Researcher: How does a small helical binder cover exposed nonpolar side chains while also accommodating the glutamates and lysines around them? That is the problem at this largely helical site on aminopyrimidine aminohydrolase from Eubacteriales.

The target sequence is: MKFTDYLFDEVKDIWESYLNHPFVKEIGEGTLPKEKFKSYLIQDYLYLKEFSKVFAMGIVKSATIKEMKFFNRAAKGSMEDEAAIHIDYMKKLDIPPVEAEKCELEMISSSYTSYMQAVALTGGVKEIVMATLSCNWSYNYIGHYLYETYKDTLDTNYYKDWIKMYADNEFDELLKEWLDYTNNLCSNLSEEEMKKLTEIFIKSSLYELDFWNMAYEKVKEASI

The starting 64-residue minibinder, in which all mutations are made, is: MSPFDQLDRFIDRLMESAPDFRPVLAEFRERLRARRRRNGATAADFATAFEALEEMERLLRAAQ

Structure prediction before any mutation:
């Protein structure tokens, strides 16, 4: 069994909670209030900045140029490709990036990014991959689910570009590269290594769930 | 002692025991201080911050 198959089995209940999360379901339905999506975009924009720094740590911790190139592509993807779709929505919603940069990370966002950076400082490339893999993988998982489940109404869905981006063939190829790298990197783990790496992947997946909760509930608190 | 003072002391202990965490902990502390200055820190924020620091402490112990 590939290590990534094992990892998925360990988090499948958590990731099923993403699919059933009201934020995610309402994106698929096209019914998510734009104010909740605005809050999400601001927090995700700030998150992606900190996320990219973790990949810089990956470059520092890499032993080969091939590994350095992997993390360089990951940093580029976060800063340019994911940021682009979020910037497009930010423009539609009148949120200039310069104003988003003045906003504060919520405590969940700060905790998540601080966790990933602490993992990067104490570990190597294996740990860095475990801390970061769930973000891209779960978004691809969510994107494909939403695309297939809601495709009949997708053309009139305000959030269609978000869904399509994470279900896109280019994002599939990015994820395949990550899974292949992970399986090669983690092909000969001791039991103790496997346990430690799996705990990081689970904790990152739990932080991702907290992020969805934060995004949905924050505007609810403000509106009432 | 206030919840903020408790968090601040926890951060100090982690910085002393794990100098490598200092850049992450310093930024985390500044974010806490910024929220406090704006009267925006809630009980939930403090609980979240405590959990984050406990998780970073677990990473430190596992690295030893």
């Amino acid at each position: 069994m590939k290590f990534t198959d094992y990892l998925f089995d360990e988090v499948k209940d958590i990731w099923e909670s993403y699919l059933n999360h009201p934020f995610v379901k309402e994106i698929g339905e096209g019914t998510l209030p734009k104010e909740k999506f605005k809050s999400y975009l601001i927090q995700d924009y700030l998150y992606l900045k900190e996320f990219s720094k973790v990949f810089a740590m990956g470059i520092v911790k890499s032993a080969t140029i091939k590994e350095m190139k992997f993390f360089n592509r990951a940093a580029k993807g976060s800063m340019e490709d994911e940021a682009a779709i979020h910037i497009d929505y930010m423009k539609k919603l009148d949120i200039p990036p310069v104003e988003a940069e003045k906003c504060e990370l919520e405590m969940i966002s700060s905790s998540y990014t601080s966790y990933m950076q602490a993992v990067a400082l104490t570990g190597g490339v294996k740990e860095i991959v475990m801390a970061t893999l769930s973000c891209n993988w779960s978004y691809n998982y969510i994107g494909h689910y939403l695309y297939e489940t809601y495709k009949d109404t997708l053309d009139t869905n305000y959030y269609k570009d978000w869904i399509k981006m994470y279900a896109d063939n280019e994002f599939d190829e990015l994820l395949k590269e990550w899974l292949d790298y992970t399986n090669n990197l983690c092909s000969n783990l001791s039991e103790e290594e496997m346990k430690k790496l799996t705990e990081i992947f689970i904790k990152s997946s739990l932080y991702e769930l907290d992020f969805w909760n934060m995004a949905y509930e924050k505007v609810k608190e403000a509106s009432i | 002692m206030s919840p903020f003072d408790q968090l601040d002391r926890f951060i100090d202990r982690l910085m002393e025991s794990a100098p490598d965490f200092r850049p992450v902990l310093a930024e985390f502390r500044e974010r806490l201080r910024a929220r406090r200055r704006r009267n925006g820190a809630t009980a939930a924020d403090f609980a979240t911050a405590f959990e984050a620091l406990e998780e970073m402490e677990r990473l430190l112990r596992a690295a030893q």

Modeller: The structures are computed and every binding outcome is inferred from them, with nothing measured.

Researcher: Is Val24Leu going to bind the target worse than the start?

Modeller: No, it is predicted to bind far better, and it is carried forward. On binder helix 2, leucine keeps valine's contacts with target Ser114, Gln117 and Leu121 and also reaches Ala118. The longer side chain probably fills this patch more completely.

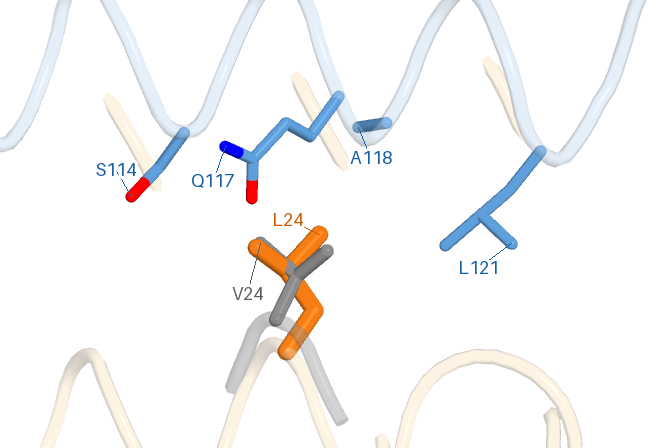
Val24Leu is shown with the old side chain gray, the new one orange, and target Ser114, Gln117, Ala118 and Leu121 blue. Only one of the repeated predictions is pictured each time, with dashes for its possible hydrogen bonds; a bond that most other predictions lack is treated as absent in the text.

Researcher: Does adding Asp20Val/Glu51Asp weaken or strengthen the association?

Modeller: It strengthens the predicted association, so both mutations stay. Binder Val20 rests against target Leu121, which aspartate only grazes. On binder helix 3, Asp51 forms a salt bridge with target Lys203, whereas glutamate has no lasting partner. Both pairings make chemical sense, but their contributions cannot be separated.

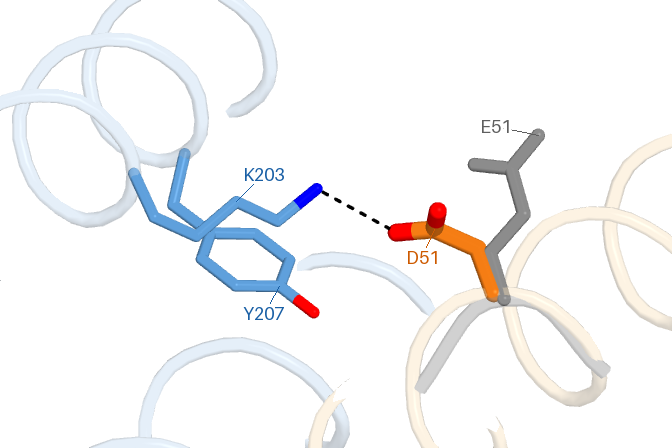
Glu51Asp is shown with target Lys203 and Tyr207.

Researcher: Is it true, as my colleague thinks, that Leu32Phe binds more poorly than the best design so far?

Modeller: No, modelled binding is comparable, and leucine stays. Either side chain lies against target Met107, and the ring finds no additional partner.

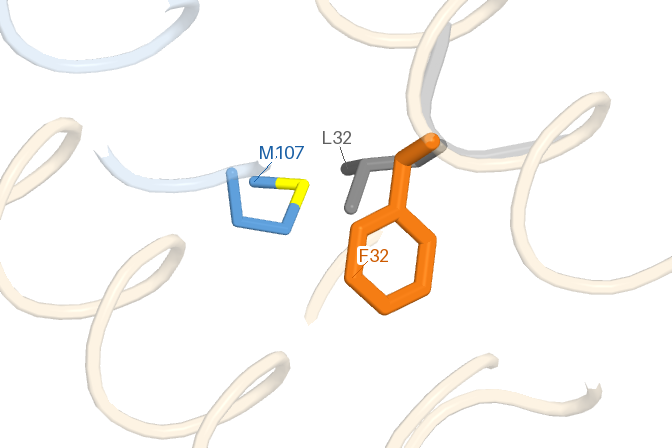
Leu32Phe is shown beside target Met107.

Researcher: Does Ala43Asp/Ala52Val leave the target bound more firmly?

Modeller: No, about as firmly in the prediction, so neither is kept. Binder position 43 makes no consistent contact either way. Valine at 52 keeps target Ser111 and adds Tyr115, without a net benefit for the pair.

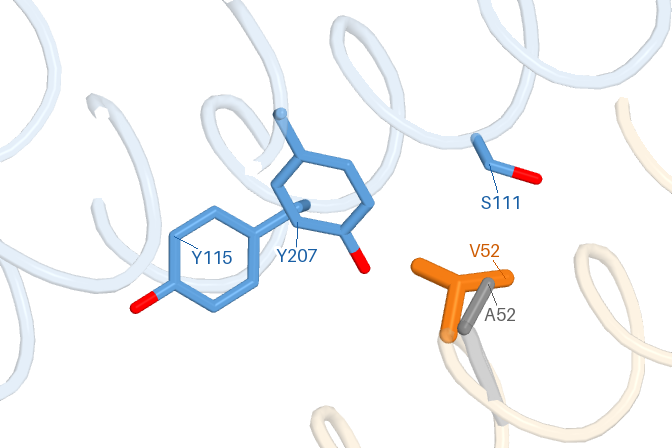
Ala52Val is shown with target Ser111, Tyr115 and Tyr207.

Researcher: Will the Leu60Ala mutant bind worse?

Modeller: No, it is expected to bind better, and it becomes the best design so far. Leucine only brushes target Thr122, and alanine has no steady partner. Elsewhere, binder Phe28 shifts from target Met107 to Ser110 and Ser111, while binder Phe4 picks up that methionine. The helices may settle differently, but the local contacts do not explain the gain.

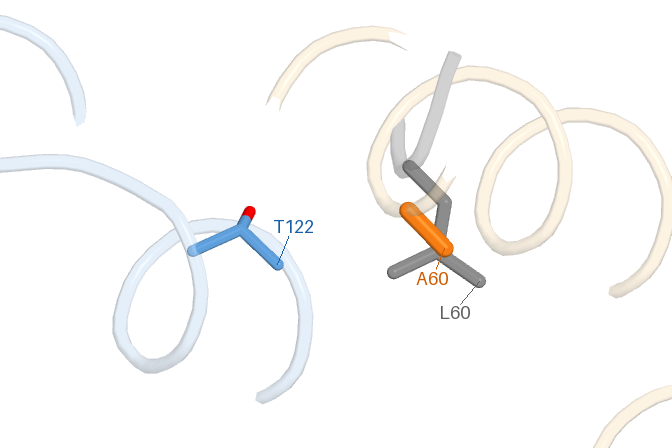
Leu60Ala is shown near target Thr122.

Researcher: Does Arg31Tyr weaken or strengthen binding?

Modeller: It weakens predicted binding, so arginine stays. On binder helix 2, Arg31 forms a salt bridge with target Glu50, touches Leu105 and hydrogen-bonds to Ser110. Tyrosine loses the bridge, lies against target Leu105, Met107 and Ser110, and hydrogen-bonds to the target backbone from Leu105 to Met107. Its rigid ring may fit poorly beside this loop despite those bonds.

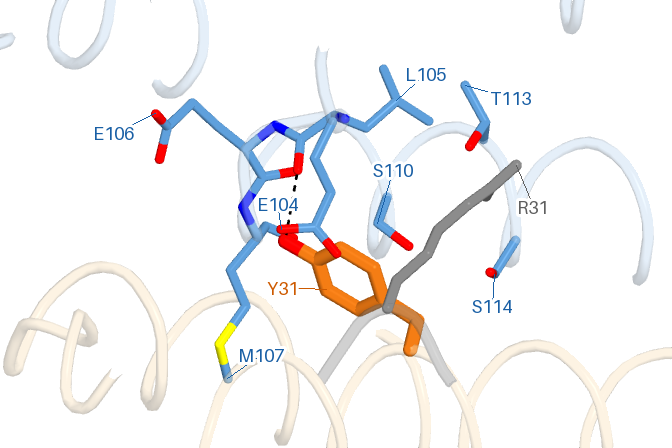
Arg31Tyr is shown with target Leu105, Glu106, Met107 and Ser110.

Researcher: My colleague expects Ala44Tyr/Glu55Tyr to bind more poorly. Is that so?

Modeller: Yes, the prediction agrees, and both helix 3 mutations are dropped. Binder Tyr44 contacts target Ile108, which alanine hardly reaches, and hydrogen-bonds to target Asp210 and Asn213. Binder Tyr55 still touches target Tyr115 and Lys203 but gives up the salt bridge to that lysine. Either lost charge pairing or added bulk could be responsible.

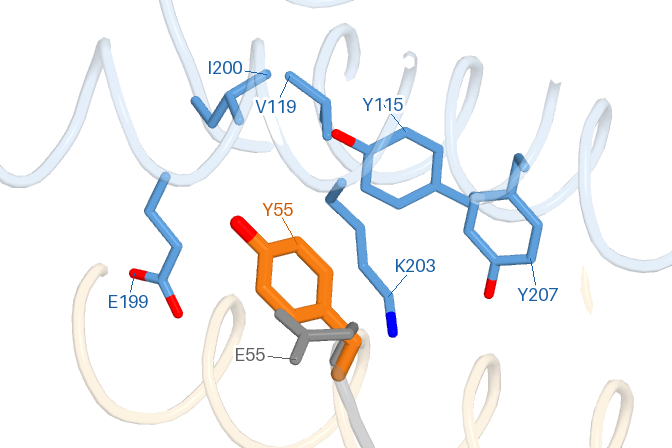
Glu55Tyr is shown with target Tyr115, Glu199 and Lys203.

Researcher: I'm curious whether Thr48Ala holds the target more firmly.

Modeller: No, just as firmly by prediction, and threonine stays. On binder helix 3, alanine retains target Ile108 but loses the Tyr207 contact and the hydrogen bond to Asp210. These appear dispensable, or are offset by a new backbone hydrogen bond from binder Ala49 to target Ser111.

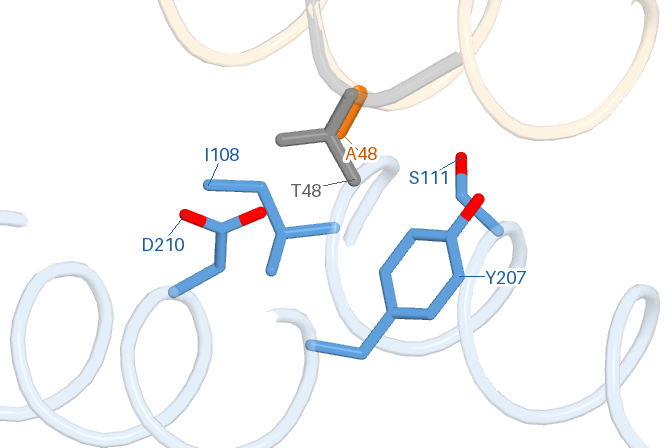
Thr48Ala is shown with target Ile108, Ser111, Tyr207 and Asp210.

Researcher: Is Glu27Gln going to bind worse?

Modeller: No, about equally in the model, and it is not adopted. On binder helix 2, glutamine removes a negative charge near target Glu50 and only skims that residue and target Gln117. The apparent repulsion probably costs little.

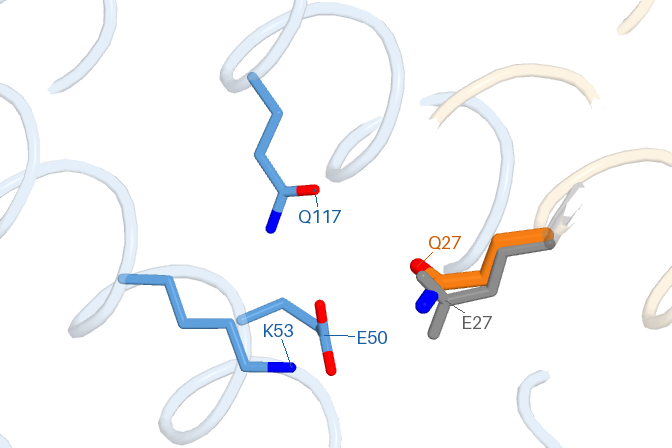
Glu27Gln is shown with target Glu50, Lys53 and Gln117.

Researcher: Does Arg31Tyr/Gly40Glu weaken or strengthen the association?

Modeller: It weakens the computed association, and neither mutation is kept. Tyrosine again trades the bridge to target Glu50 for backbone hydrogen bonds. In the binder loop, Gly40 grazes target Lys218, while glutamate finds no stable partner. The outcome resembles Arg31Tyr alone, suggesting that Gly40Glu offers no rescue.

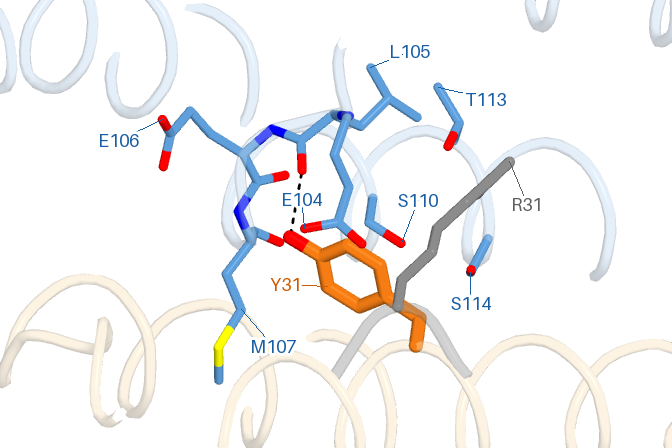
Arg31Tyr in the double mutant is shown with target Glu104, Leu105, Glu106, Met107 and Ser110.

Researcher: Does Asn39Gly bind more poorly, as my colleague thinks?

Modeller: No, it is predicted to bind more strongly and is carried forward. Neither residue at this binder loop position steadily touches the target, so direct contacts give no explanation. Neighbouring binder Arg38 gains contact with target Glu104, while binder Arg58 loses its bridge to target Glu199. Glycine may allow an easier turn between the helices.

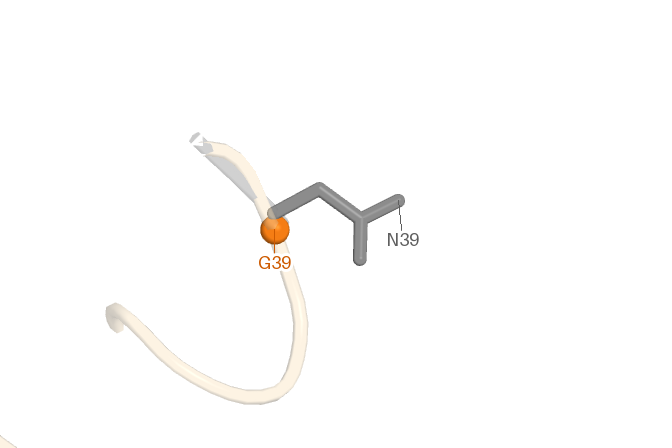
Asn39Gly is shown with no target residue close enough to draw.

Researcher: Does Leu59Tyr hold the target more firmly than the best design so far?

Modeller: No, far less firmly in the prediction, so leucine stays. On binder helix 3, it sits against target Tyr115, Ala118 and Val119. Tyrosine keeps only Val119 of these and extends to target Thr122, Gly123, Glu127 and Ile200. Binder Val20 also loses target Leu121. The larger, polar-tipped ring probably cannot occupy leucine's nonpolar niche.

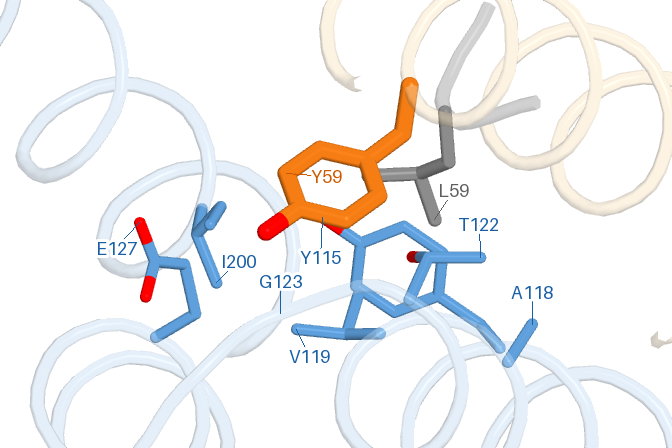
Leu59Tyr is shown with target Tyr115, Ala118, Val119, Thr122, Glu127 and Ile200.

Researcher: Will Phe28Ile bind worse?

Modeller: No, predicted binding is about equal, and phenylalanine remains. On binder helix 2, the ring covers target Ser110 and Ser111, whereas isoleucine meets Ser114. An aromatic side chain seems unnecessary here.

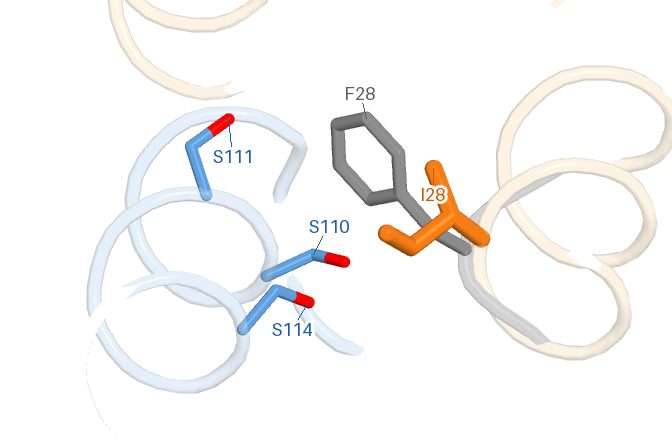
Phe28Ile is shown with target Ser110, Ser111 and Ser114.

Researcher: Does Arg31Val weaken or strengthen binding?

Modeller: Neither, according to the prediction, so arginine stays. Valine nestles against target Leu105, Met107 and Ser110 without bridging to Glu50. Losing that bridge therefore seems insufficient to explain tyrosine's result, and ring size or shape is the likelier cause.

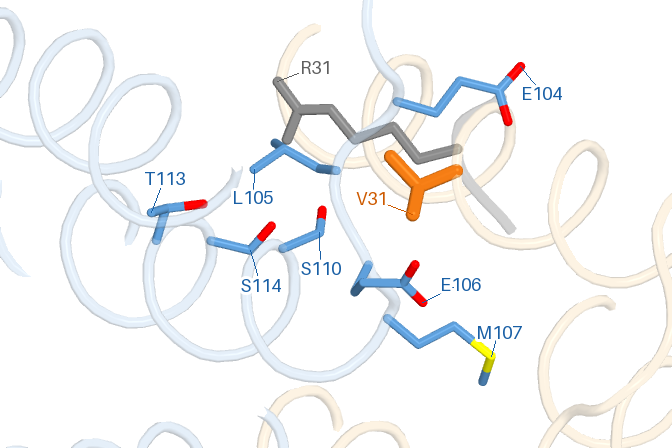
Arg31Val is shown with target Leu105, Met107 and Ser110.

Researcher: Is it true, as my colleague suspects, that Thr48His binds more poorly?

Modeller: Yes, modelled binding is weaker, and threonine is retained. Histidine touches target Ile108 and Asp210 and makes a backbone hydrogen bond to Ser111, but loses Tyr207 and the bond to Asp210. Binder Phe4 and Phe46 also leave target Met107. Since alanine loses the same bond without penalty, histidine's bulk probably disturbs the surrounding packing.

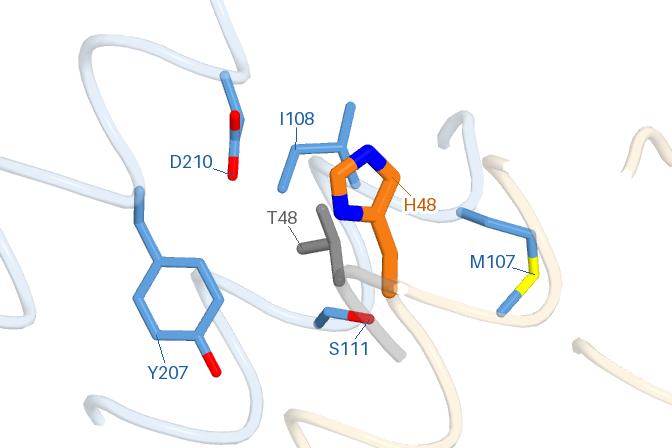
Thr48His is shown with target Met107, Ile108, Ser111, Tyr207 and Asp210.

Researcher: Which design ranks highest overall?

Modeller: Asp20Val/Val24Leu/Asn39Gly/Glu51Asp/Leu60Ala, which is predicted to bind far better than the start, with a confidently modelled interface.

Its sequence is: MSPFDQLDRFIDRLMESAPVFRPLLAEFRERLRARRRRGGATAADFATAFDALEEMERLARAAQ

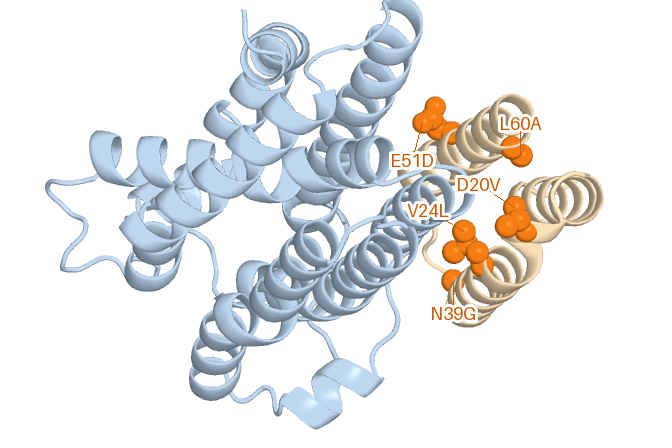
The final complex shows the target in pale blue and the binder in pale orange, with side chains that differ from the start as orange spheres.

Researcher: What does this target want from a binder?

Modeller: The predictions favor well-fitted nonpolar side chains along the target helix from Ser114 to Thr122, especially leucines at binder positions 24 and 59, accompanied by Val20, Phe21 and Met56. Binder Phe4, Leu32 and Phe46 cover target Met107. Binder Asp51 and Glu55 pair with target Lys203, though neither is varied alone. Away from steady contact, the binder does better with glycine at 39 and alanine at 60.

Binder position 28 accepts phenylalanine or isoleucine, 31 arginine or valine, 32 leucine or phenylalanine, and 48 threonine or alanine. The predictions argue against tyrosine at 31 and especially 59, histidine at 48, and tyrosines at 44 and 55 together, even though these rings make new contacts.